The target was an acetyltransferase from Faecalibacterium.

Target sequence: MEVLLHKVCGRPASRTMTLRAAGPEDAAAFYALQNEVRAAMPHPEQFVPDTLENIARCLKEDLCIGGWDGGRLGAYFILRYCGQDAHNYAAFMGIPREEWDGWANADSAIVHPGYRGNGLQRKLLEAALARLRPGIVGIGATVSPENQYSLNNALASGFEIVCRREMYGGYDRYLLAKRL

Starting minibinder: SEVEEYAEKFAEAIRQGDLAEALELVWKMLRKGFTEEELEEVARRLSPEQAEAFRELLESTKRRGYNLEKLRRMP

All structures and binding effects described here were computed by a prediction model, not measured in a lab.

With A20D/E24L, the binder's engagement with the target was predicted to be severely impaired. In binder helix 2, A20 had rested against target A91 and F92, while E24 had hydrogen-bonded to the backbone of target Y168, G169 and G170. D20 gained a salt bridge to target R165 but left A91. L24 lay against target F92 and M167, but a leucine side chain cannot accept hydrogen bonds. The new salt bridge apparently did not cover those losses, and the starting design remained the reference.

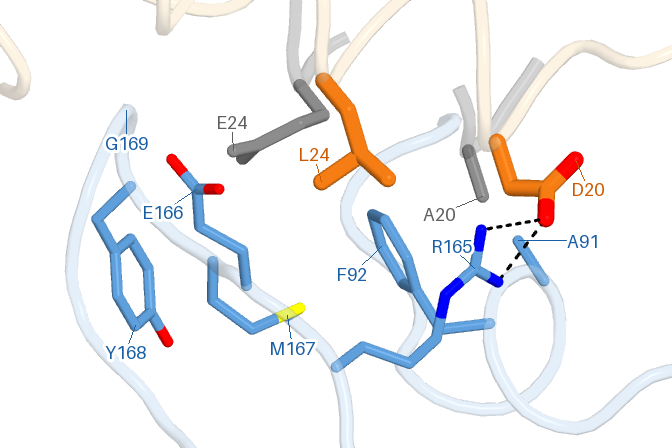
Binder E24L and A20D are shown near target F92, R165 and Y168, with old side chains in gray, new ones in orange and target residues in blue. Throughout, dashed lines are the polar contacts of just the one model drawn; the discussion ignores those that don't recur across predictions.

For the variant L19F/M74F, the computed verdict was destabilizing for binding. Binder F19 met the same target residues as the leucine, R97 and W100. In the binder's tail, M74 had only grazed the target, whereas F74 settled against target V143, S150, A154 and L176. However, binder E24 lost contact with target E166 and G169 and its hydrogen bond to G170, which may have outweighed the added hydrophobic contact.

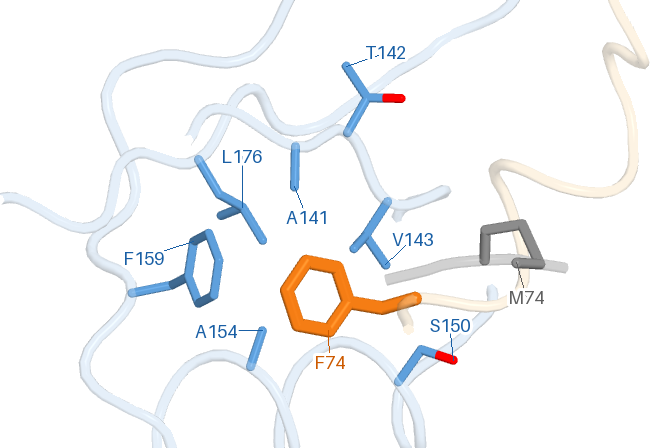
Binder M74F is shown with target residues including V143, S150, A154 and L176.

As for E24K/Y66K, predicted binding suffered badly. Binder E24 had sat close to the like-charged target E166, and K24 turned that repulsion into a salt bridge, but it gave up the backbone hydrogen bonds to target Y168, G169 and G170. Binder K66 only brushed target V48, where the tyrosine had packed. The binder also shifted, taking its W27 off target F92. Charge matching evidently could not make up for all this.

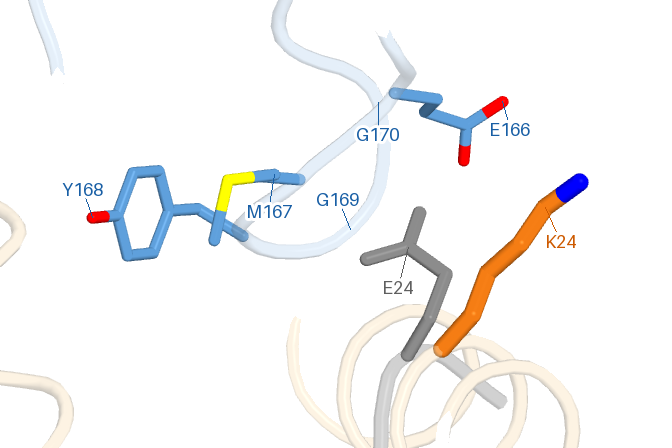
Binder E24K is shown beside the target stretch from E166 to G170.

Introducing R73K/M74K was expected to weaken binding. Binder R73, in helix 5, had leaned on target F47, and neither new lysine found a lasting partner. Lysine keeps the charge but lacks arginine's flat guanidinium group, which can lie against an aromatic ring. That may have mattered, though the pose also moved and binder E24 slipped away from target E166 and G169.

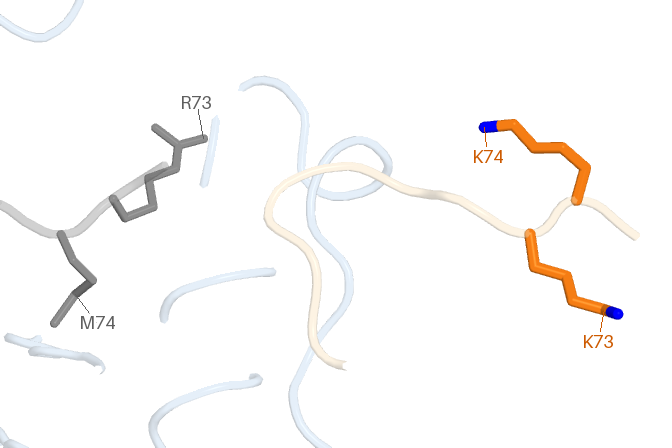
Binder M74K and R73K are shown with the old binder overlaid on the new pose and no target residue near enough to draw.

The model estimated that A20W/P75I greatly diminished binding. Binder W20 spread over target F92, R165 and M167, and the terminal I75 reached target F77, Q121 and L125. Meanwhile the binder shifted, its L19 leaving target R97 and its E24 no longer packing against target E166 and G169. One reading is that a bulky ring in the alanine's place kept helix 2 from seating as before.

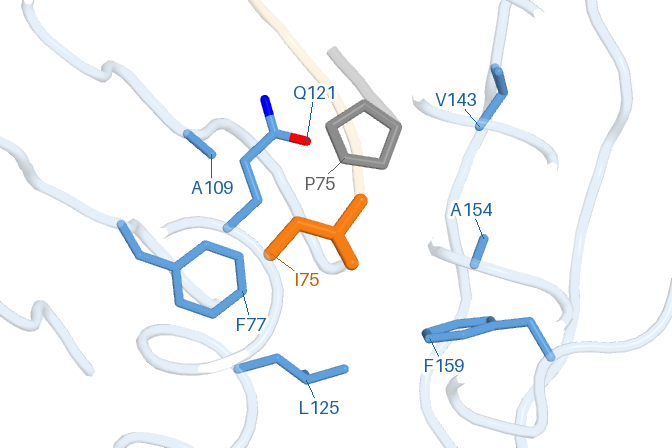
Binder P75I is shown with target residues including F77, Q121 and L125.

After K28N/G65L, modelled binding deteriorated sharply. Binder K28 had formed a salt bridge with target E166 and touched G169, while the binder's loop residue G65 had no stable contact. The variant could not be placed on the target with confidence, so there were no new contacts to interpret. Losing the salt bridge and losing a flexible glycine were both plausible causes.

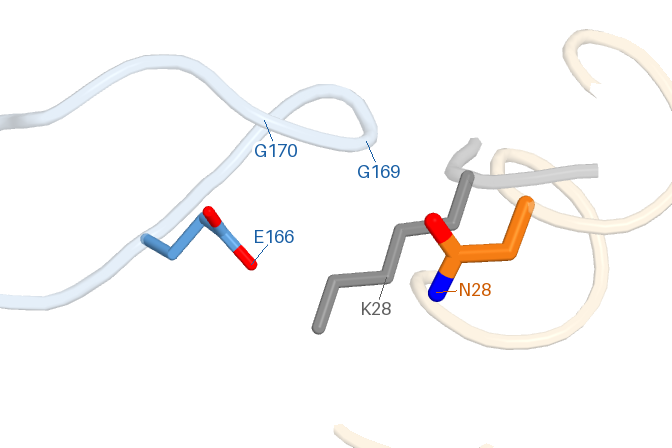
Binder K28N is shown with target E166, G169 and G170.

Once the binder took on A20F/W27M, its predicted engagement was heavily impaired. Binder W27 had spanned target F92, M167 and Y168, and the slimmer M27 kept only Y168 of these while adding H87. Binder F20 traded target A91 for R165, and in the altered pose binder L19 again left target R97. Enlarging a small residue while shrinking a large one probably spoiled the fit of helix 2.

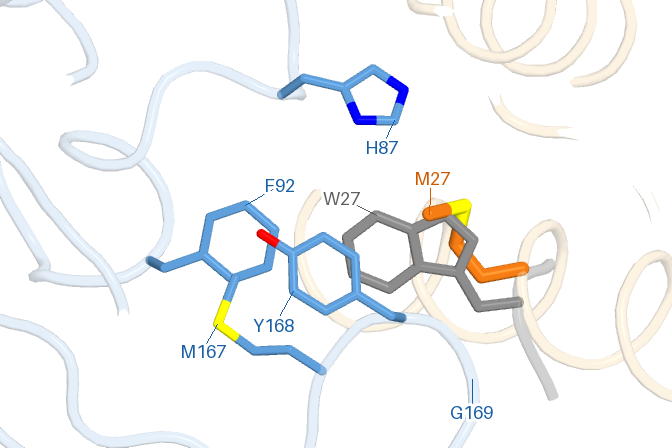
Binder W27M is shown with target H87, F92, M167, Y168 and G169.

The substitutions R73A/M74V were judged destabilizing for binding in the prediction. Binder A73 lost the arginine's contact with target F47, and V74 held on to nothing consistently. The repositioned binder made backbone hydrogen bonds from its G65 and Y66 to target D50 and V48, but its E24 lost the bond to target G170, apparently a poor exchange.

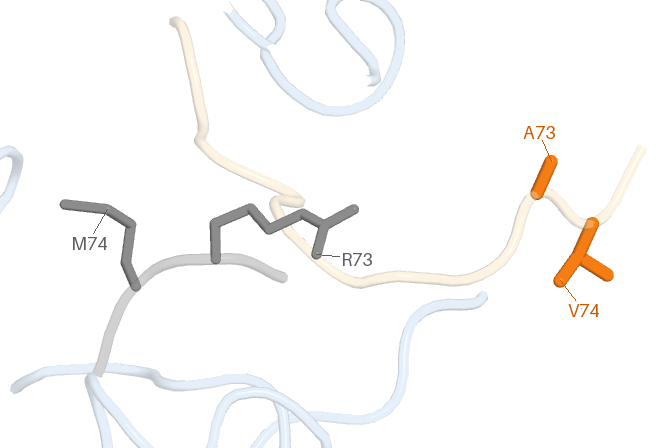
Binder M74V and R73A are shown with the old binder superimposed on the new pose and no target residue within drawing range.

In the case of R64Y/E69H, predicted binding improved. Binder R64, in helix 4, had paired with target D85 but also sat near the positive R80. Y64 removed that like-charge pairing and lay against target R80, C82, D85 and H87, so a neutral ring may suit this mixed-charge patch. Binder H69 met target Y168 where the glutamate had met F47, and the pose adjusted. Neither substitution was tested alone, and both were carried forward as the new reference.

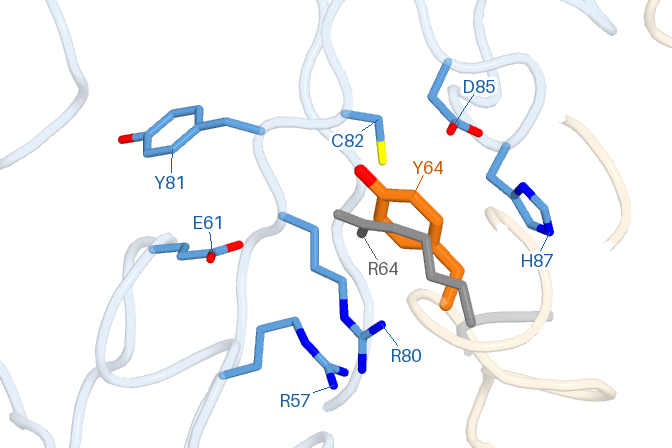
Binder R64Y is shown with target residues including R80, C82, D85 and H87.

With L57S/R63G introduced into that reference, binding was expected to weaken. Binder position 57 made only glancing contact before and after. Binder R63 had packed against target R57, whereas G63 made a backbone hydrogen bond to target T51 in a shifted pose. Binder W27 came away from target H87, F92 and M167. Serine and glycine both favor helices less than the residues they replaced, so a less stable helix 4 may have contributed.

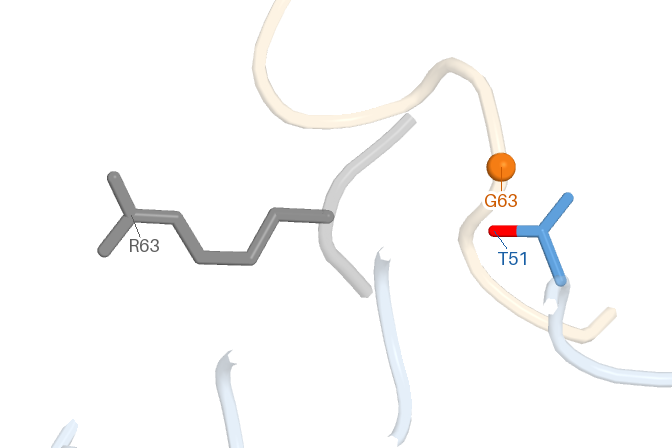
Binder R63G is shown near target T51, with the old binder overlaid on the new pose.

By the model's estimate, T61S/N67T boosted binding. The direct contacts did not explain it: binder S61 skimmed target H87 just as the threonine had, and T67 lost the asparagine's faint contact with target V48. The benefit may have come through a change of pose, which brought binder Y66 onto target H87 and Y168 and binder K70 onto target V48. This variant became the reference.

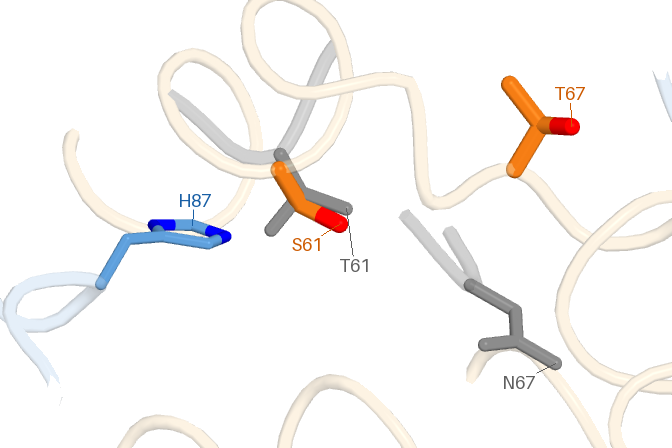
Binder N67T and T61S are shown with target H87 and the old binder laid over the new pose.

Following L19Q/A20M, computed binding deteriorated greatly. Binder L19 had rested on target R97 and W100, and the polar Q19 left both for target A86. Binder M20 kept the alanine's partners, target A91 and F92, but needed more room. The pose moved, and binder R31 lost its hydrogen bond to target Y171. Lost hydrophobic contact, added bulk or both could have been responsible.

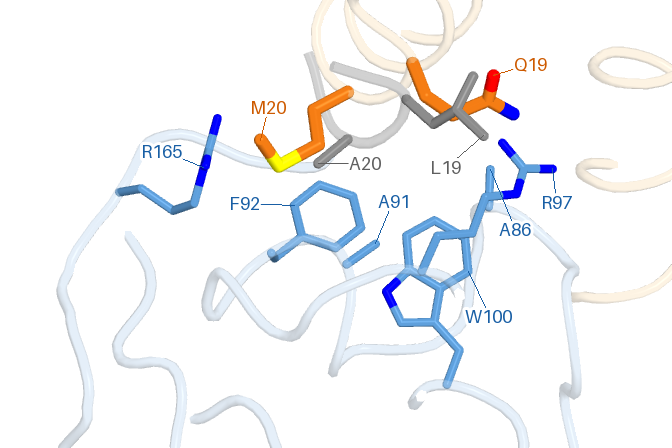
Binder A20M and L19Q are shown with target residues including A91, F92, R97 and W100.

When the binder took on K28R/H69E, its engagement was predicted to be roughly preserved. Binder R28 did the lysine's job, pairing with target E166 and touching G169, which suggested that either long, positive side chain could serve. Binder H69 had by now moved onto target V48, which the restored glutamate only just reached. The reference stayed as it was, with K28 and H69.

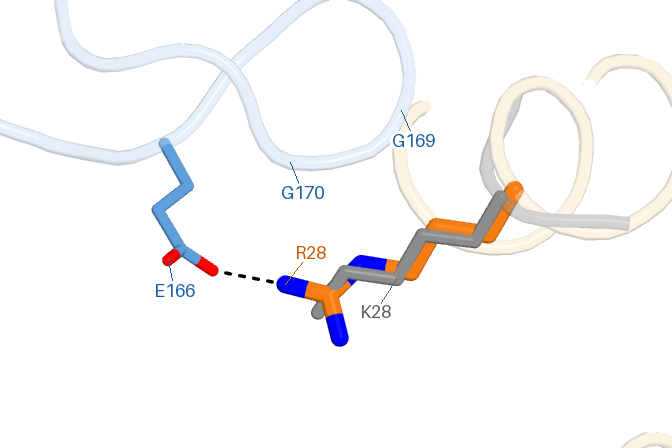
Binder K28R is shown beside target E166, G169 and G170.

For R63D/Y64R, the modelled verdict was destabilizing for binding. Binder D63 kept a backbone hydrogen bond to target R57 but lost the arginine's packing there and its salt bridge to target D85. The restored binder R64 paired with D85 instead, but it lacked the tyrosine's packing against target R80 and C82 and again put a positive charge near R80. This fit a preference for tyrosine without separating it from the change at binder position 63.

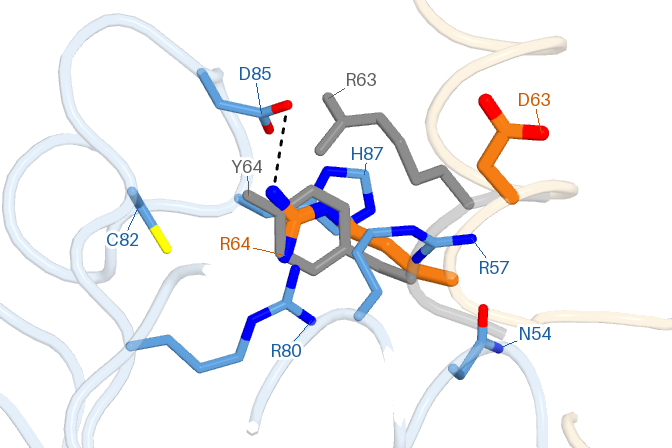
Binder Y64R and R63D are shown with target residues including R57, R80, D85 and H87.

When it came to Y64D/R73V, predicted binding suffered. Binder D64 formed salt bridges to target R57 and R80 and a hydrogen bond to H87, but no longer covered C82 and D85. Binder R73 had hydrogen-bonded to the backbone of target E45 and lain against Q46 and V48, while V73 hardly reached the surface. The new salt bridges seemingly did not repay the contacts lost at the two positions.

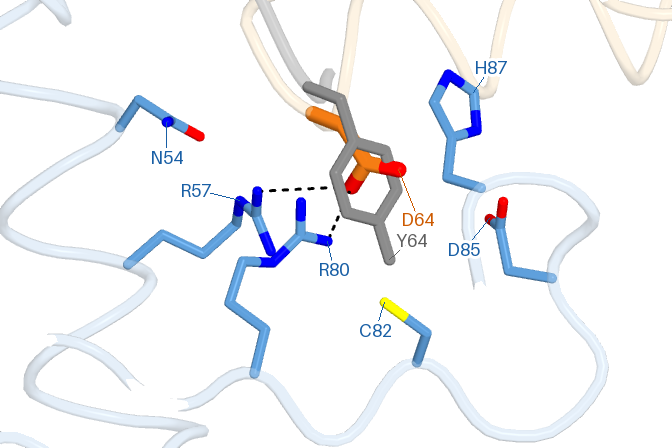
Binder Y64D is shown with target residues including R57, R80, C82 and H87.

Putting L19E/W27I into the binder was expected to weaken binding drastically. Binder E19 gained a salt bridge to target R97 and stayed against W100. Binder I27 touched target Y168 and G169 but lost F92 and M167, and the shifted pose took binder A20 off target A91. As with methionine, a smaller side chain seemed unable to cover the tryptophan's footprint, though the new charge at binder position 19 may also have cost something.

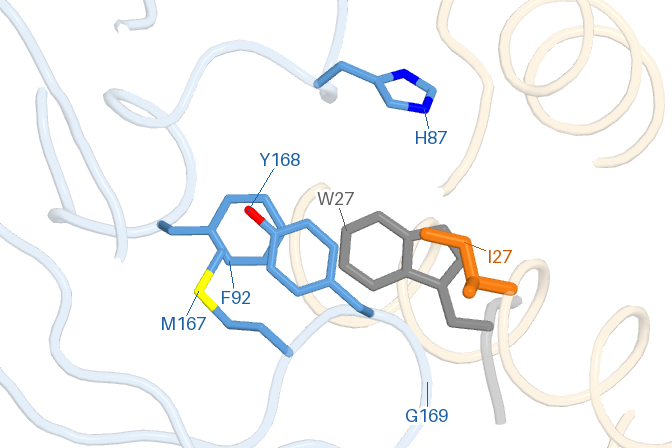
Binder W27I is shown with target H87, F92, M167, Y168 and G169.

After E24Q/P75Q, predicted binding remained comparable. Unlike leucine or lysine, binder Q24 kept hydrogen bonds to the backbone of target Y168 and G169. It lost the one to target G170 but bonded to E166 without the charge repulsion, suggesting that hydrogen bonding mattered more here than negative charge. Binder Q75 made a backbone hydrogen bond to target R173. Neither substitution was carried forward.

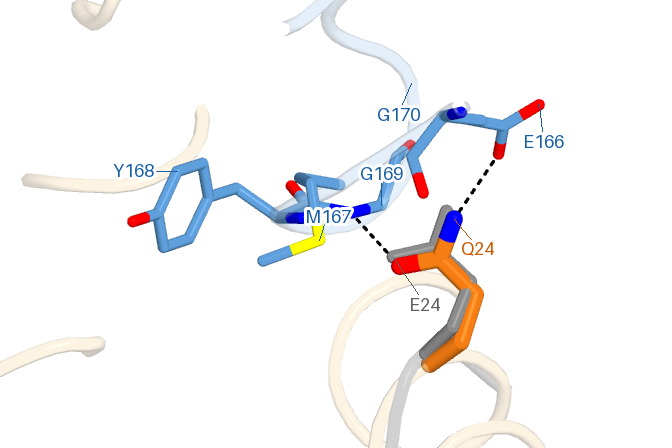
Binder E24Q is shown against target E166, M167, Y168, G169 and G170.

With L68A/R73H, the binder's engagement was predicted to be enhanced. Binder L68 had no persistent target contact in the reference, and neither did A68. Binder H73 stayed against target Q46 and V48 while giving up the arginine's hydrogen bond to target E45. These contacts did not account for the gain, and neither substitution could be credited alone. Both were kept.

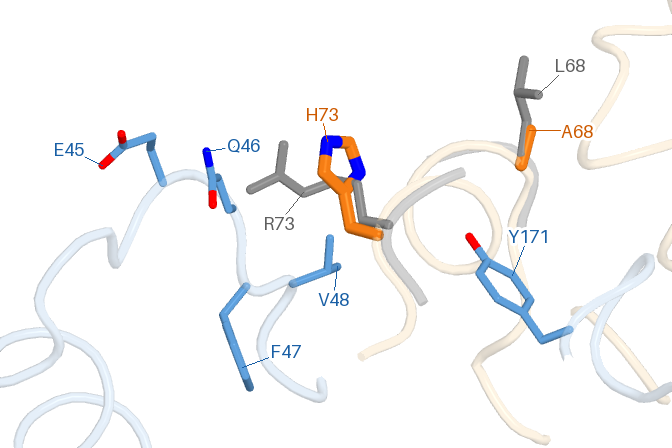
Binder R73H and L68A are shown with target E45, Q46, F47, V48 and Y171.

That variant was the best of the series. It differed from the start by T61S/R64Y/N67T/L68A/E69H/R73H, ranked far above it in predicted binding, and had a confidently modelled interface.

Final minibinder: SEVEEYAEKFAEAIRQGDLAEALELVWKMLRKGFTEEELEEVARRLSPEQAEAFRELLESSKRYGYTAHKLRHMP

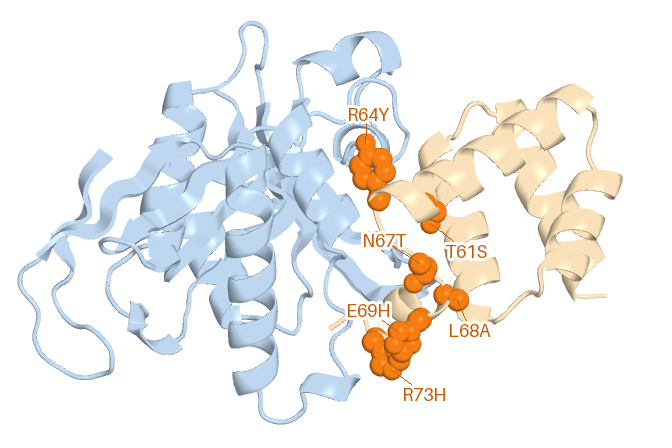
The whole final complex is shown with the target in pale blue, the binder in pale orange and the side chains that differ from the start as orange spheres.

Since substitutions always came in pairs, the preferences at single positions are inferences. On binder helix 2, the predictions favored leucine at 19 against target R97 and W100, a small alanine at 20 against target A91 and F92, and a broad tryptophan at 27 across target F92, M167 and Y168. They also favored glutamate or glutamine at 24 to hydrogen-bond with the backbone of target Y168 and G169, and lysine or arginine at 28 to pair with target E166. Binder L23, R31 and S60 made contacts too, but were never varied.

Further along the binder, the favored combination had arginine at 63 by target R57 and D85, tyrosine at 64 over target R80, C82, D85 and H87, tyrosine at 66 against target H87 and Y168, and histidine at 73 on target Q46 and V48. The predictions went against variants that enlarged binder position 20, shrank 27, removed the backbone-directed hydrogen bonds of 24, or left 73 with little or no contact. Above all, they favored keeping helix 2 seated over gaining a salt bridge or hydrophobic tail contact at its expense.